# Editing a nanobody against an archaeal MoaD family protein

The surface this nanobody covers combines helices and the loops beside them, with charged side chains scattered among hydrophobic ones. It belongs to a MoaD family protein from Archaeoglobaceae, and the sequence may represent just one domain.

Target sequence: MIKVKFPSVFTQITKERKVEVENVKTVKELLDKLFERYPQLKERLIKDGEVTPFINIFVNGEDIRHLKGLDTELKDGDEVTFIPAISGG

Starting nanobody: QVQLVESGGGLVQPGGSLRLSCAASGSNISYYPMGWYRQAPGKQRELVAHIASWDPPKYADSVKGRFTISRDNAKNTVYLQMNSLKPEDTAVYYCNERRGIPVPDGYGTPKRYDSWGQGTQVTVSS

This is the structural model for those sequences.
Amino acid sequence: MIKVKFPSVFTQITKERKVEVENVKTVKELLDKLFERYPQLKERLIKDGEVTPFINIFVNGEDIRHLKGLDTELKDGDEVTFIPAISGG
Amino acid sequence: QVQLVESGGGLVQPGGSLRLSCAASGSNISYYPMGWYRQAPGKQRELVAHIASWDPPKYADSVKGRFTISRDNAKNTVYLQMNSLKPEDTAVYYCNERRGIPVPDGYGTPKRYDSWGQGTQVTVSS
């Protein structure tokens, strides 16, 4: 059971700020399931087959760019958060 | 360490077919964009076909309708089926994987890694 938090800009697509996803072992697998459930979310997150640089993906508060990217492992009870990249960085 | 090994090149007559293979090790090919590029003598390397999760395959205009990129995740291998070959398809064909997640400039950037194979020669000639 993976807990997923969406930013408010995604709520028109997901209808919820938080969802739970089961049976995923990596961030890649999580994205596969989210895009199957919310096809319009793919359009917001993916450009040319890659995750857009304008969204940050955190696992338990750590940016996956500093972990293993899409290979980052997920365990039961982990929290994945999507946060838009904002200027000033 | 990612290694990409191309095979399946050779000499073929115009109108013939070849299937190129790119066997990958050190990565899961379903996670990152994979592509075929080619370089003819005296020309710059150009994209031929591109496959990634969540998007349909993409092709250079010069090969649309004749070439098909595909992958077999169980074998960790990417393929390029080349049909109706023409002399202008003669080139060394390279497999590519682009790892990493892009970051905005100025963020102490984690490096993006392109891995390339050694290439396989395709020659289309009478």
């Amino acid at each position: 059971m993976i807990k997923v938090k969406f930013p408010s800009v995604f709520t028109q697509i997901t209808k919820e700020r938080k969802v739970e996803v089961e049976n995923v072992k990596t961030v890649k697998e999580l994205l596969d399931k989210l895009f199957e459930r919310y096809p319009q979310l793919k359009e917001r997150l993916i450009k040319d087959g890659e995750v857009t640089p304008f969204i940050n993906i955190f696992v338990n508060g750590e940016d996956i760019r500093h972990l293993k990217g899409l290979d980052t492992e997920l365990k039961d009870g982990d929290e994945v958060t999507f946060i838009p990249a904002i200027s000033g960085g | 360490q990612v290694q990409l090994v191309e095979s399946g090149g050779g000499l073929v007559q115009p109108g013939g077919s070849l299937r190129l293979s790119c066997a990958a090790s050190g990565s899961n090919i379903s996670y990152y964009p994979m592509g075929w590029y080619r370089q003819a003598p005296g020309k710059q390397r150009e994209l031929v076909a591109h496959i990634a999760s969540w998007d349909p395959p993409k092709y250079a205009d010069s090969v649309k309708g004749r070439f098909t990129i595909s992958r077999d995740n169980a074998k960790n291998t990417v393929y390029l089926q080349m049909n109706s070959l023409k002399p202008e398809d003669t080139a060394v064909y390279y497999c590519n994987e682009r790892r990493g997640i892009p970051v905005p400039d100025g963020y102490g950037t984690p490096k993006r890694y392109d891995s390339w194979g050694q290439g396989t020669q395709v020659t289309v000639s009478s």

Numbering runs sequentially along each chain, with no antibody scheme, and every edit is on the binder. All structures and outcomes here are computed predictions, so real binding may differ.

## Step 1: Ser30→Gly, Tyr31→His, Tyr32→Asp

In CDR1, Tyr31 rests against target Leu70, while Ser30 and Tyr32 have no consistent partner. The variant is thought to leave the binder less able to bind, so the starting design stays. No reliable pose emerges. Losing aromatic surface beside the leucine may contribute, but the edits cannot be separated.

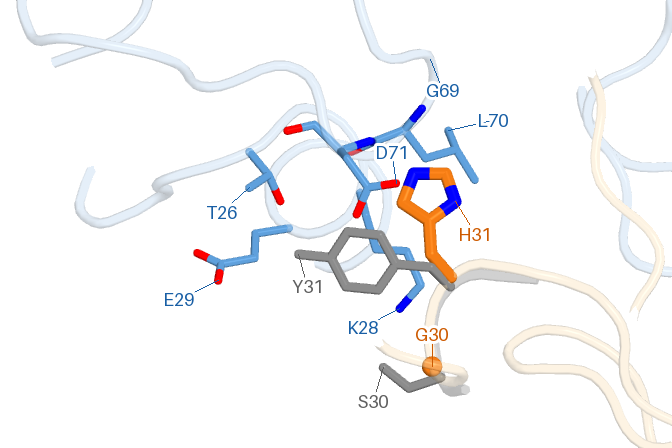
Tyr31→His and Ser30→Gly overlaid on the earlier pose near target Lys28, Leu70 and Asp71, with old side chains gray, new ones orange and target residues blue. Dashes in these pictures mark polar contacts in a single prediction; a bond that most other predictions lack is treated as absent in the text.

## Step 2: Asp55→Ser

Asp55 in CDR2 lies against target Gly49 and hydrogen-bonds to its backbone. The edit is likely an improvement, and this becomes the best design so far. Serine keeps the hydrogen bond, and binder Pro102 gains contact with target Glu50. Removing a negative charge probably suits a target loop that carries Asp48 and Glu50.

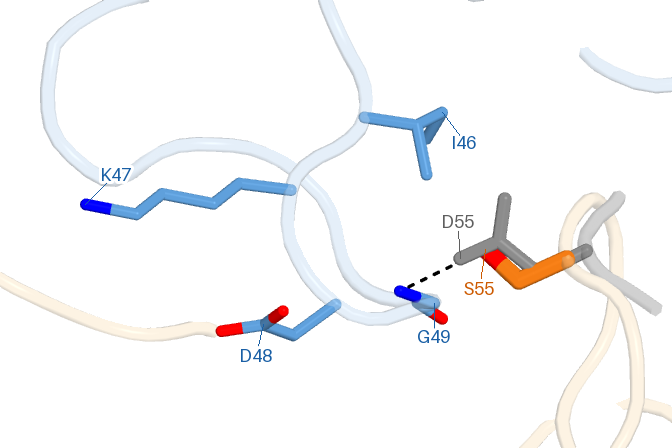
Asp55→Ser beside target Ile46, Lys47, Asp48 and Gly49.

## Step 3: Tyr31→Asp, Gly100→Leu, Val103→Asp

Tyr31 now hydrogen-bonds to target Thr26 and packs against it, Lys28, Leu70 and Asp71. In CDR3, Gly100 grazes target Glu50, and Val103 grazes Pro53 and Arg65. All told, the variant is predicted to bind much more weakly and is dropped. It has no dependable pose. One plausible cause is trading a well-packed ring for a carboxylate near target Asp71.

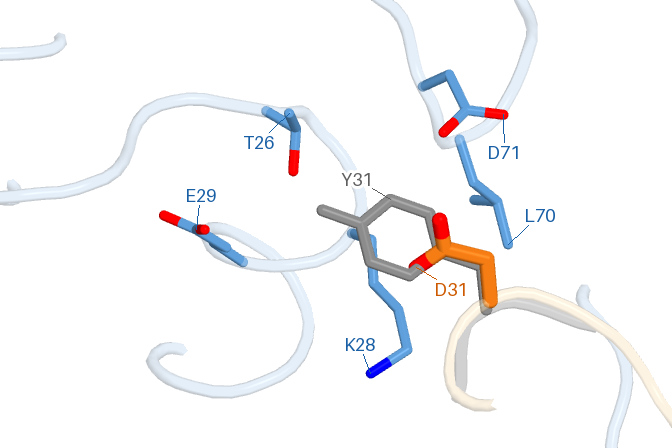
Tyr31→Asp overlaid on the earlier pose, with target Thr26, Lys28, Leu70 and Asp71.

## Step 4: Tyr32→Arg, Trp54→Asp, Ser55→Gln

Tyr32 touches target Leu70 and hydrogen-bonds to Asp71, and Ser55 bonds to the Gly49 backbone. Trp54 sits among target Lys28, Leu31, Phe35, Lys42 and Ile46, hydrogen-bonding to Asp32. Grafting these edits onto the best design so far greatly loosens its predicted grip, so they are discarded. The model cannot place the binder with confidence. Trp54→Asp is the natural suspect, since a small charged group is a poor substitute for an indole in a greasy pocket.

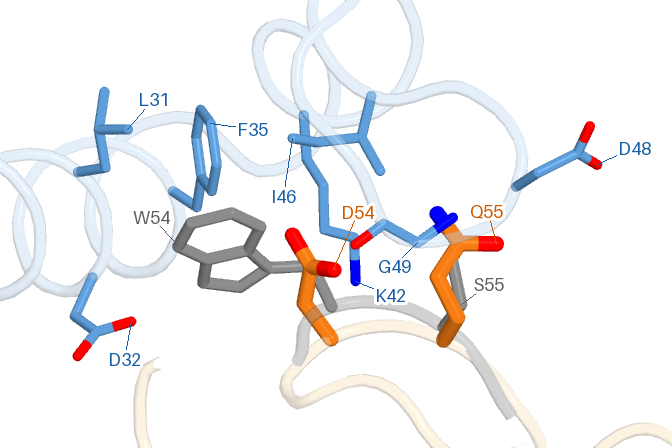
Trp54→Asp and Ser55→Gln overlaid on the earlier pose, with target Leu31, Asp32, Phe35, Ile46 and Gly49.

## Step 5: Ser30→Asp, Ser53→Ile, Val103→Gly

All three residues are peripheral: Ser30 brushes target Lys28, Ser53 brushes Lys28 and Gly49, and Val103 skims Pro53 and Arg65. Should these edits be made, recognition of the target is expected to improve, and they are carried forward.

Asp30 forms a salt bridge with target Lys28, while Gly103 stays marginal. The backbones of Ile53 and Trp54 both hydrogen-bond to the target's Gly49 backbone, and Trp54 adds packing on Gly49 and Val51. Charge pairing and a closer CDR2 fit seem to outweigh the losses: Ser55's hydrogen bond, Tyr32's contact with target Leu70 and Arg99's salt bridge to target Asp71.

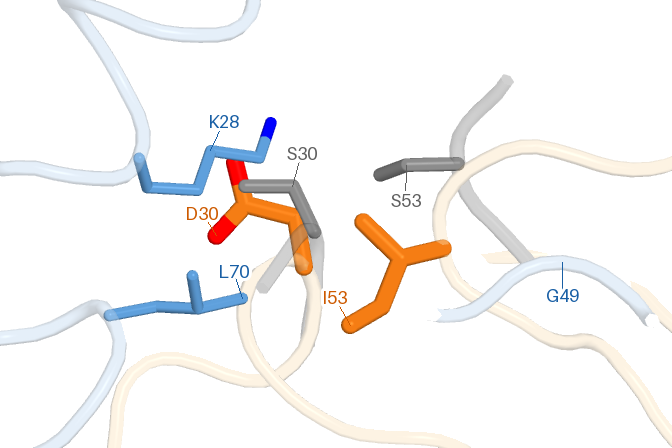
Ser53→Ile and Ser30→Asp with target Lys28, Gly49 and Leu70.

## Step 6: Ser55→His, Tyr107→Phe, Gly108→Tyr

Ser55 now only skims target Asp48 and Gly49. In CDR3, Gly108 skims target His66 and Tyr107 has no lasting contact. The variant is thought to be far less able to bind and is set aside. No convincing pose is found. The old contacts explain little, though rings replacing small residues could crowd the interface.

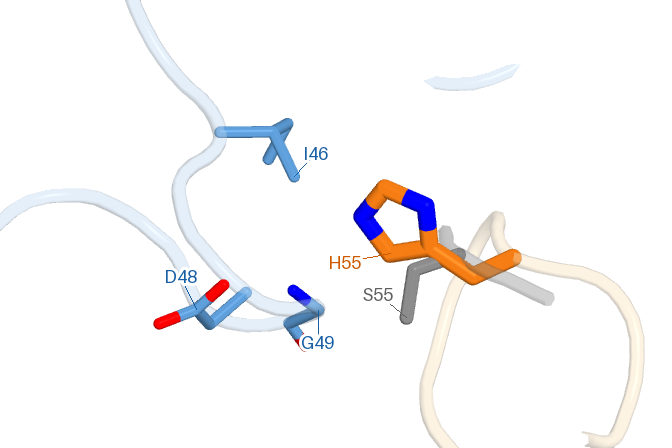
Ser55→His beside target Ile46, Asp48 and Gly49.

## Step 7: Tyr32→His, Asp105→Arg, Asp114→Asn

Tyr32 hydrogen-bonds to target Asp71, while Asp105 and Asp114 in CDR3 make no regular contact. This set is likely an improvement and becomes the best design so far. His32 keeps the bond, and Arg105 and Asn114 remain unengaged, so contacts do not explain the gain. A less negative binder might suit the acidic residues on this surface.

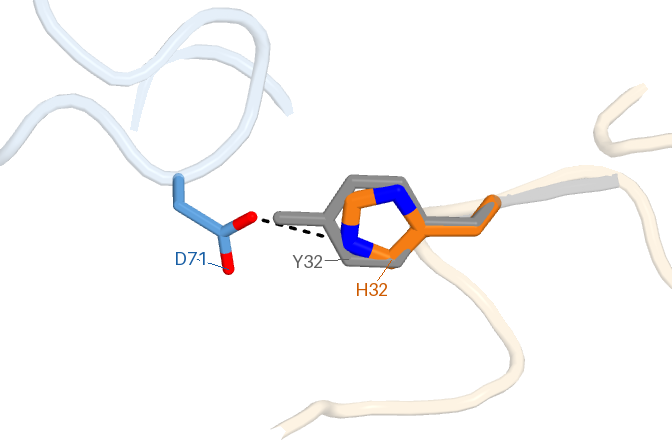
Tyr32→His with target Asp71.

## Step 8: Ile53→Val, Trp54→Ser, Ile101→Asp

Ile53 packs against target Lys28 and bonds to the Gly49 backbone, Trp54 fills its pocket, and Ile101 in CDR3 lies against target Arg65, Gly69 and Leu70. Altogether, modelled binding is much weaker, and the edits are not kept.

The binder adopts a different pose. Val53 keeps the backbone bond but packs on target Ile46 and Gly49 through Val51, Ser54 hardly reaches Lys42 and Ile46, and Asp101 bonds to target Ser87. Removing two large hydrophobic side chains probably undermines the original fit.

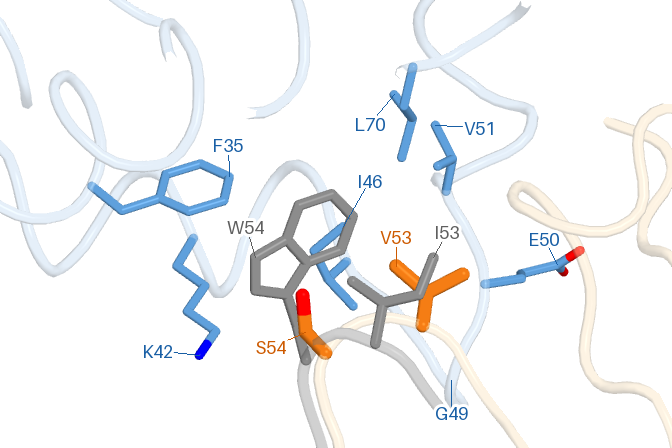
Trp54→Ser and Ile53→Val with target Phe35, Lys42, Ile46, Gly49 and Val51.

## Step 9: Pro102→Lys, Tyr107→Asn, Pro110→Val

Pro102 packs on target Glu50 and Pro53, and its backbone hydrogen-bonds to Arg65. Pro110 rests on target Arg65 and His66, while Tyr107 has no stable partner. Adding these edits is predicted to loosen the grip sharply, so they are dropped. No trustworthy pose remains. Proline restricts the backbone, so replacing both may cost CDR3 its shape as well as its packing.

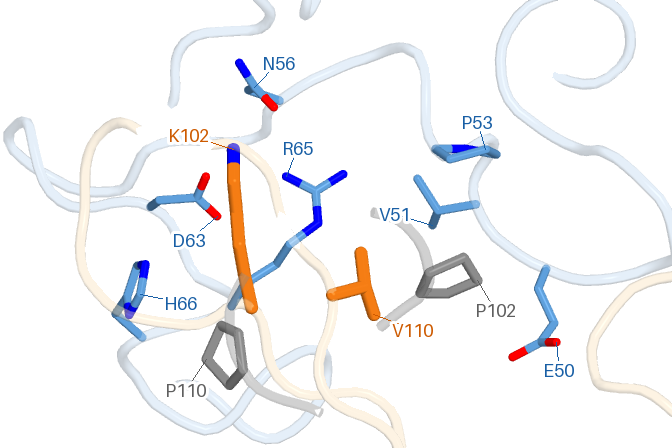
Pro102→Lys and Pro110→Val overlaid on the earlier pose, with target Glu50, Pro53, Arg65 and His66.

## Step 10: Ile53→Ser, Ser55→Asp, Ile101→Val

Ile53 contacts target Lys28 and Gly49, Ser55 grazes Asp48 and Gly49, and Ile101 covers Arg65, Gly69 and Leu70. With these edits, recognition is expected to deteriorate markedly, and the best design so far stands.

Asp55 regains its bond to the target's Gly49 backbone, but Ser53 and Trp54 lack theirs, and Trp54 stops packing on Gly49 and Val51. Val101 misses target Leu70, and Asp30 ends up near the like-charged target Asp32. Restoring the original CDR2 seems to undo its closer fit.

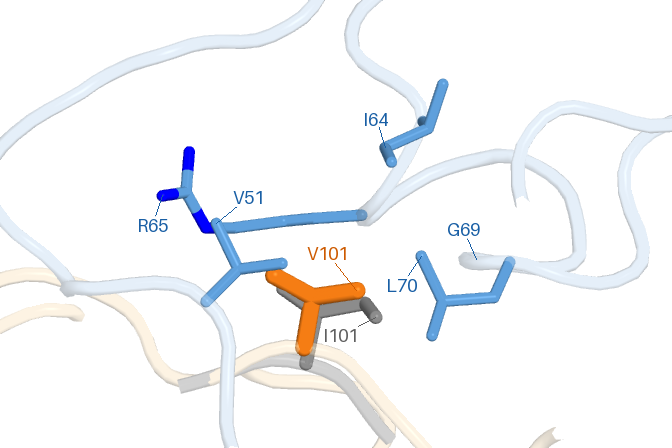
Ile101→Val with target Val51, Arg65, Gly69 and Leu70.

## Step 11: Ile101→Val

Here the only change is to Ile101, which packs on target Arg65, Gly69 and Leu70. The variant is thought to bind about as well, and isoleucine stays. Valine gives up Leu70 but keeps the rest, so a slightly smaller hydrophobe appears sufficient. That points to the CDR2 edits as the likelier trouble in step 10.

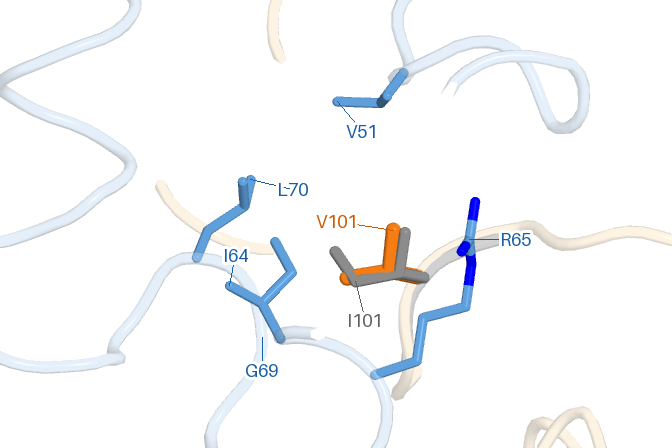
Ile101→Val alone, beside target Ile64, Arg65, Gly69 and Leu70.

## Step 12: His32→Asn, Trp54→Phe, Pro104→Trp

His32 bonds to target Asp71, Trp54 occupies its pocket and bonds to target Asp32, and Pro104 lightly touches target Pro53 and Arg65. The combination is likely a major setback and is discarded. Its pose is unresolved. Phenylalanine is smaller than tryptophan and lacks the ring NH to donate to Asp32, though the other edits may also hurt.

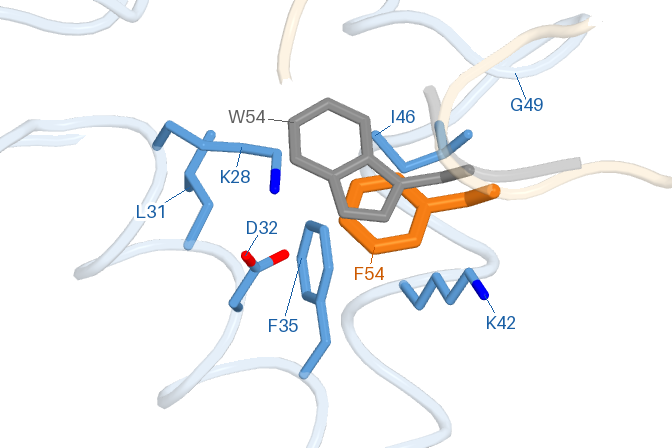
Trp54→Phe overlaid on the earlier pose, with target Leu31, Asp32, Phe35 and Ile46.

## Step 13: Asp30→Glu, Ile53→Leu, Pro110→Tyr

Asp30 pairs with target Lys28, Ile53 contacts Lys28 and Gly49, and Pro110 sits on Arg65 and His66. On balance, the variant is computed to bind far more weakly and is not kept. Leu53 preserves the contacts, but Tyr110 loses His66, and Glu30 exchanges the salt bridge for proximity to target Asp32. The longer acid may turn attraction into repulsion.

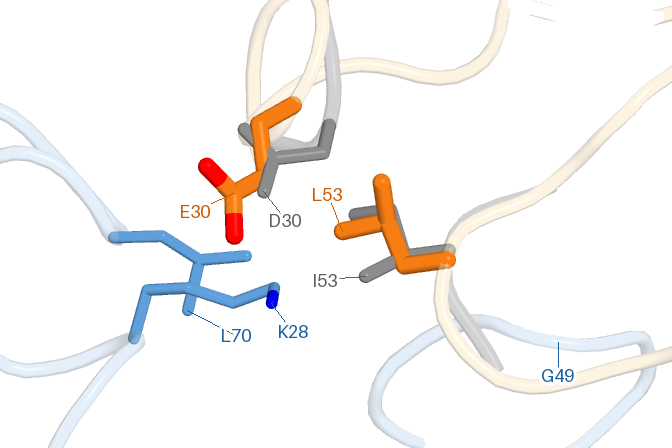
Ile53→Leu and Asp30→Glu with target Lys28, Gly49 and Leu70.

## Step 14: Gly108→Asn, Pro110→Ile, Arg112→Glu

In CDR3, Gly108 brushes target His66, Pro110 packs on Arg65 and His66, and Arg112 forms a salt bridge with Glu50. Grafting these edits in considerably weakens the predicted grip, so they are left out.

Asn108 reaches target Arg65, but Ile110 and Glu112 disengage, and binder Lys58 loses its salt bridge to target Asp48. Binder Arg98 takes over Glu50, apparently without compensating. Reversing a charge that faces an acidic loop plausibly contributes.

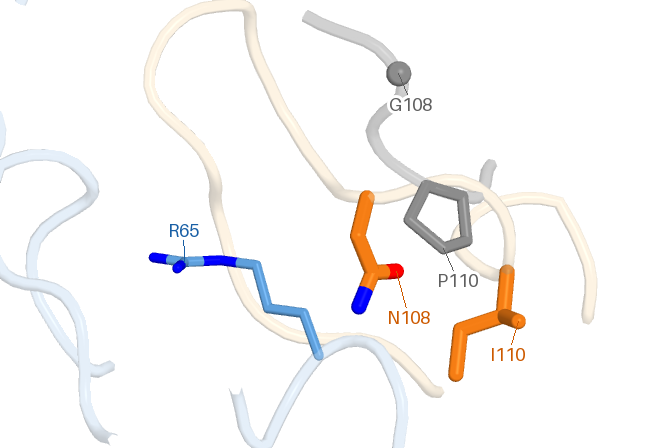
Pro110→Ile and Gly108→Asn near target Arg65, with the old binder overlaid on the new pose.

## Step 15: Ala52→Asn, Gly100→His, Gly103→Leu

Ala52 in CDR2 sits against target Gly49, while Gly100 grazes Glu50 and Gly103 grazes Pro53 and Arg65. If all three are replaced, recognition is expected to decline steeply, so the variant is dropped.

New contacts do form. Asn52 hydrogen-bonds to target Glu50 and the Asp48 backbone, His100 to the backbones of Arg65 and Leu67, and binder Arg98 pairs with Glu50. Leu103 stays marginal. However, Ile101 leaves target Arg65 and Gly69, and the Lys58 salt bridge breaks. The added bulk may displace contacts worth more than those it creates.

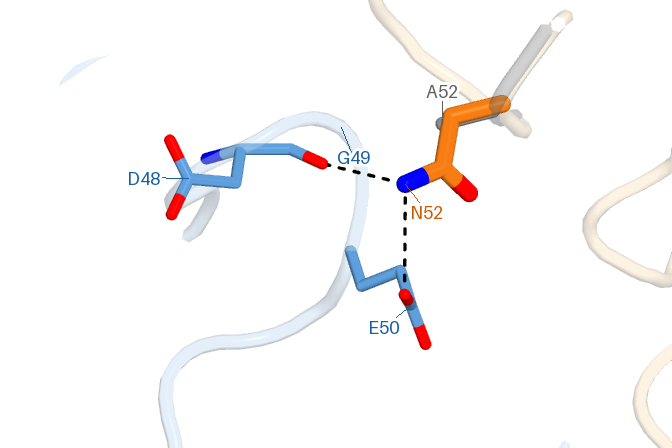
Ala52→Asn with target Asp48, Gly49 and Glu50.

## Step 16: Ile53→Thr

Ile53 packs against target Lys28 and makes a backbone hydrogen bond with Gly49. The threonine variant is thought to be less able to bind, so isoleucine remains. Both contacts persist and offer no direct explanation. A smaller, more polar side chain may cover the lysine's hydrocarbon stem less well.

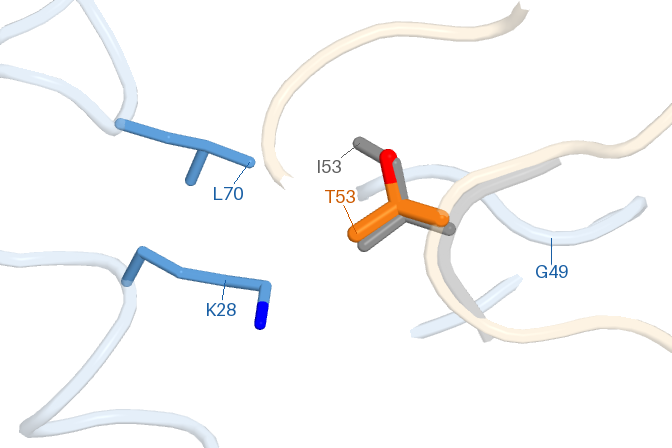
Ile53→Thr with target Lys28, Gly49 and Leu70.

## Step 17: Thr109→Ser

Thr109 in CDR3 only just reaches target Arg65. The edit is likely a wash and is not adopted. Serine has no consistent contact, which suggests the missing methyl group contributes little.

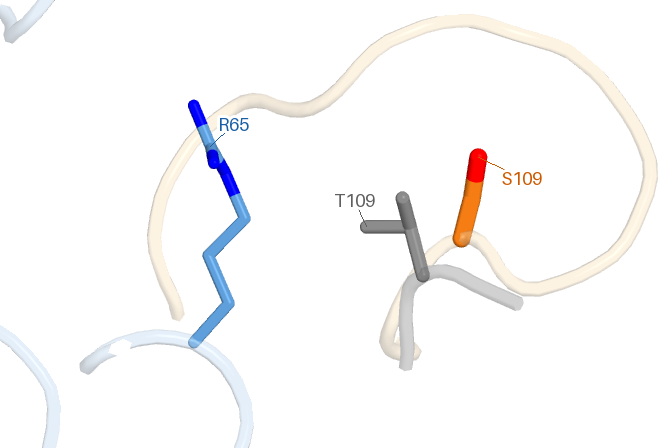
Thr109→Ser near target Arg65.

## Step 18: Ile101→Thr

Ile101 lies across target Arg65, Gly69 and Leu70. All told, this variant is predicted to bind more weakly and is set aside. Threonine retains only the Arg65 contact. It is about the size of the tolerated valine, so its polar hydroxyl is the probable problem.

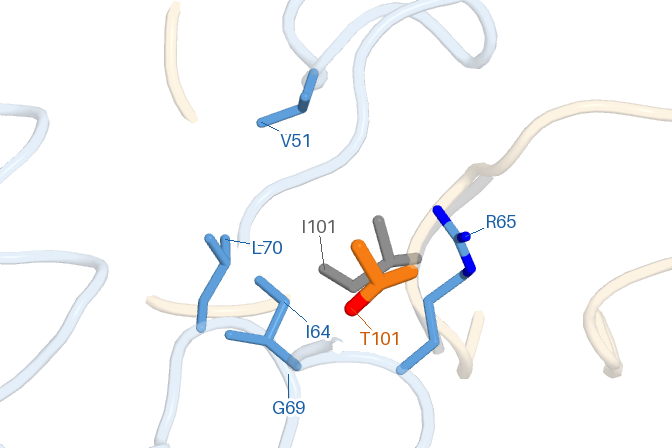
Ile101→Thr with target Val51, Arg65, Gly69 and Leu70.

## Step 19: His32→Asn, Lys58→His, Arg112→His

His32 hydrogen-bonds to target Asp71, while Lys58 and Arg112 form salt bridges with target Asp48 and Glu50, respectively. Making these edits greatly loosens the modelled grip, and they are discarded.

None of the replacements holds a contact, and Pro110 comes away from target Arg65 and His66, although binder Arg98 picks up Glu50. Histidine is shorter than lysine or arginine and mostly neutral, so it probably cannot sustain those bridges.

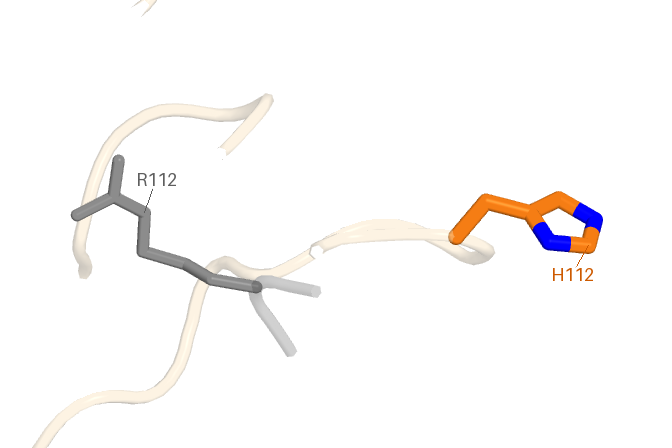
Arg112→His, with the old binder overlaid on the new pose and no target residue near enough to draw.

## What this target wants from a binder

The best design overall comes from step 7 and carries Ser30→Asp, Tyr32→His, Ser53→Ile, Asp55→Ser, Val103→Gly, Asp105→Arg and Asp114→Asn. It has a confidently modelled interface and is predicted to bind far better than the starting nanobody.

Final sequence: QVQLVESGGGLVQPGGSLRLSCAASGSNIDYHPMGWYRQAPGKQRELVAHIAIWSPPKYADSVKGRFTISRDNAKNTVYLQMNSLKPEDTAVYYCNERRGIPGPRGYGTPKRYNSWGQGTQVTVSS

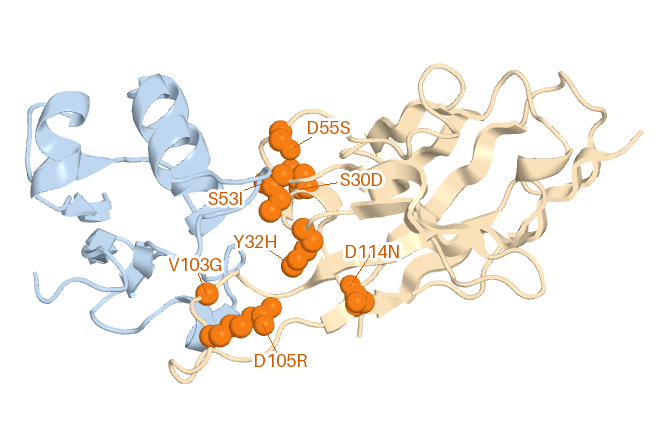
The final complex, with the target pale blue, the binder pale orange and side chains that differ from the start as orange spheres.

The predictions favor a hydrophobic center built on binder Trp54, which fills the pocket around target Leu31, Phe35 and Ile46 and hydrogen-bonds to Asp32. Beside it, Ile53 outperforms threonine, and serine suits position 55 better than aspartate. Position 101 prefers a hydrophobe, either isoleucine or valine, against target Arg65 and Gly69.

Around that center, the favored design pairs binder Asp30 with target Lys28, Lys58 with Asp48, and Arg112 with Glu50. Tyr31 covers target Thr26 and Leu70, His32 bonds to Asp71, and Pro102 and Pro110 hold CDR3 near Arg65. Evidence for these positions and for Trp54 comes from contacts and combined edits, so their individual contributions are less certain.

The predictions argue against polar side chains at 53 or 101 and acids facing the target's Asp48 to Glu50 loop. More tentatively, they disfavor shrinking Tyr31 or Trp54, lengthening Asp30, replacing the contacting prolines, or adding bulk at Ala52 and the CDR3 glycines.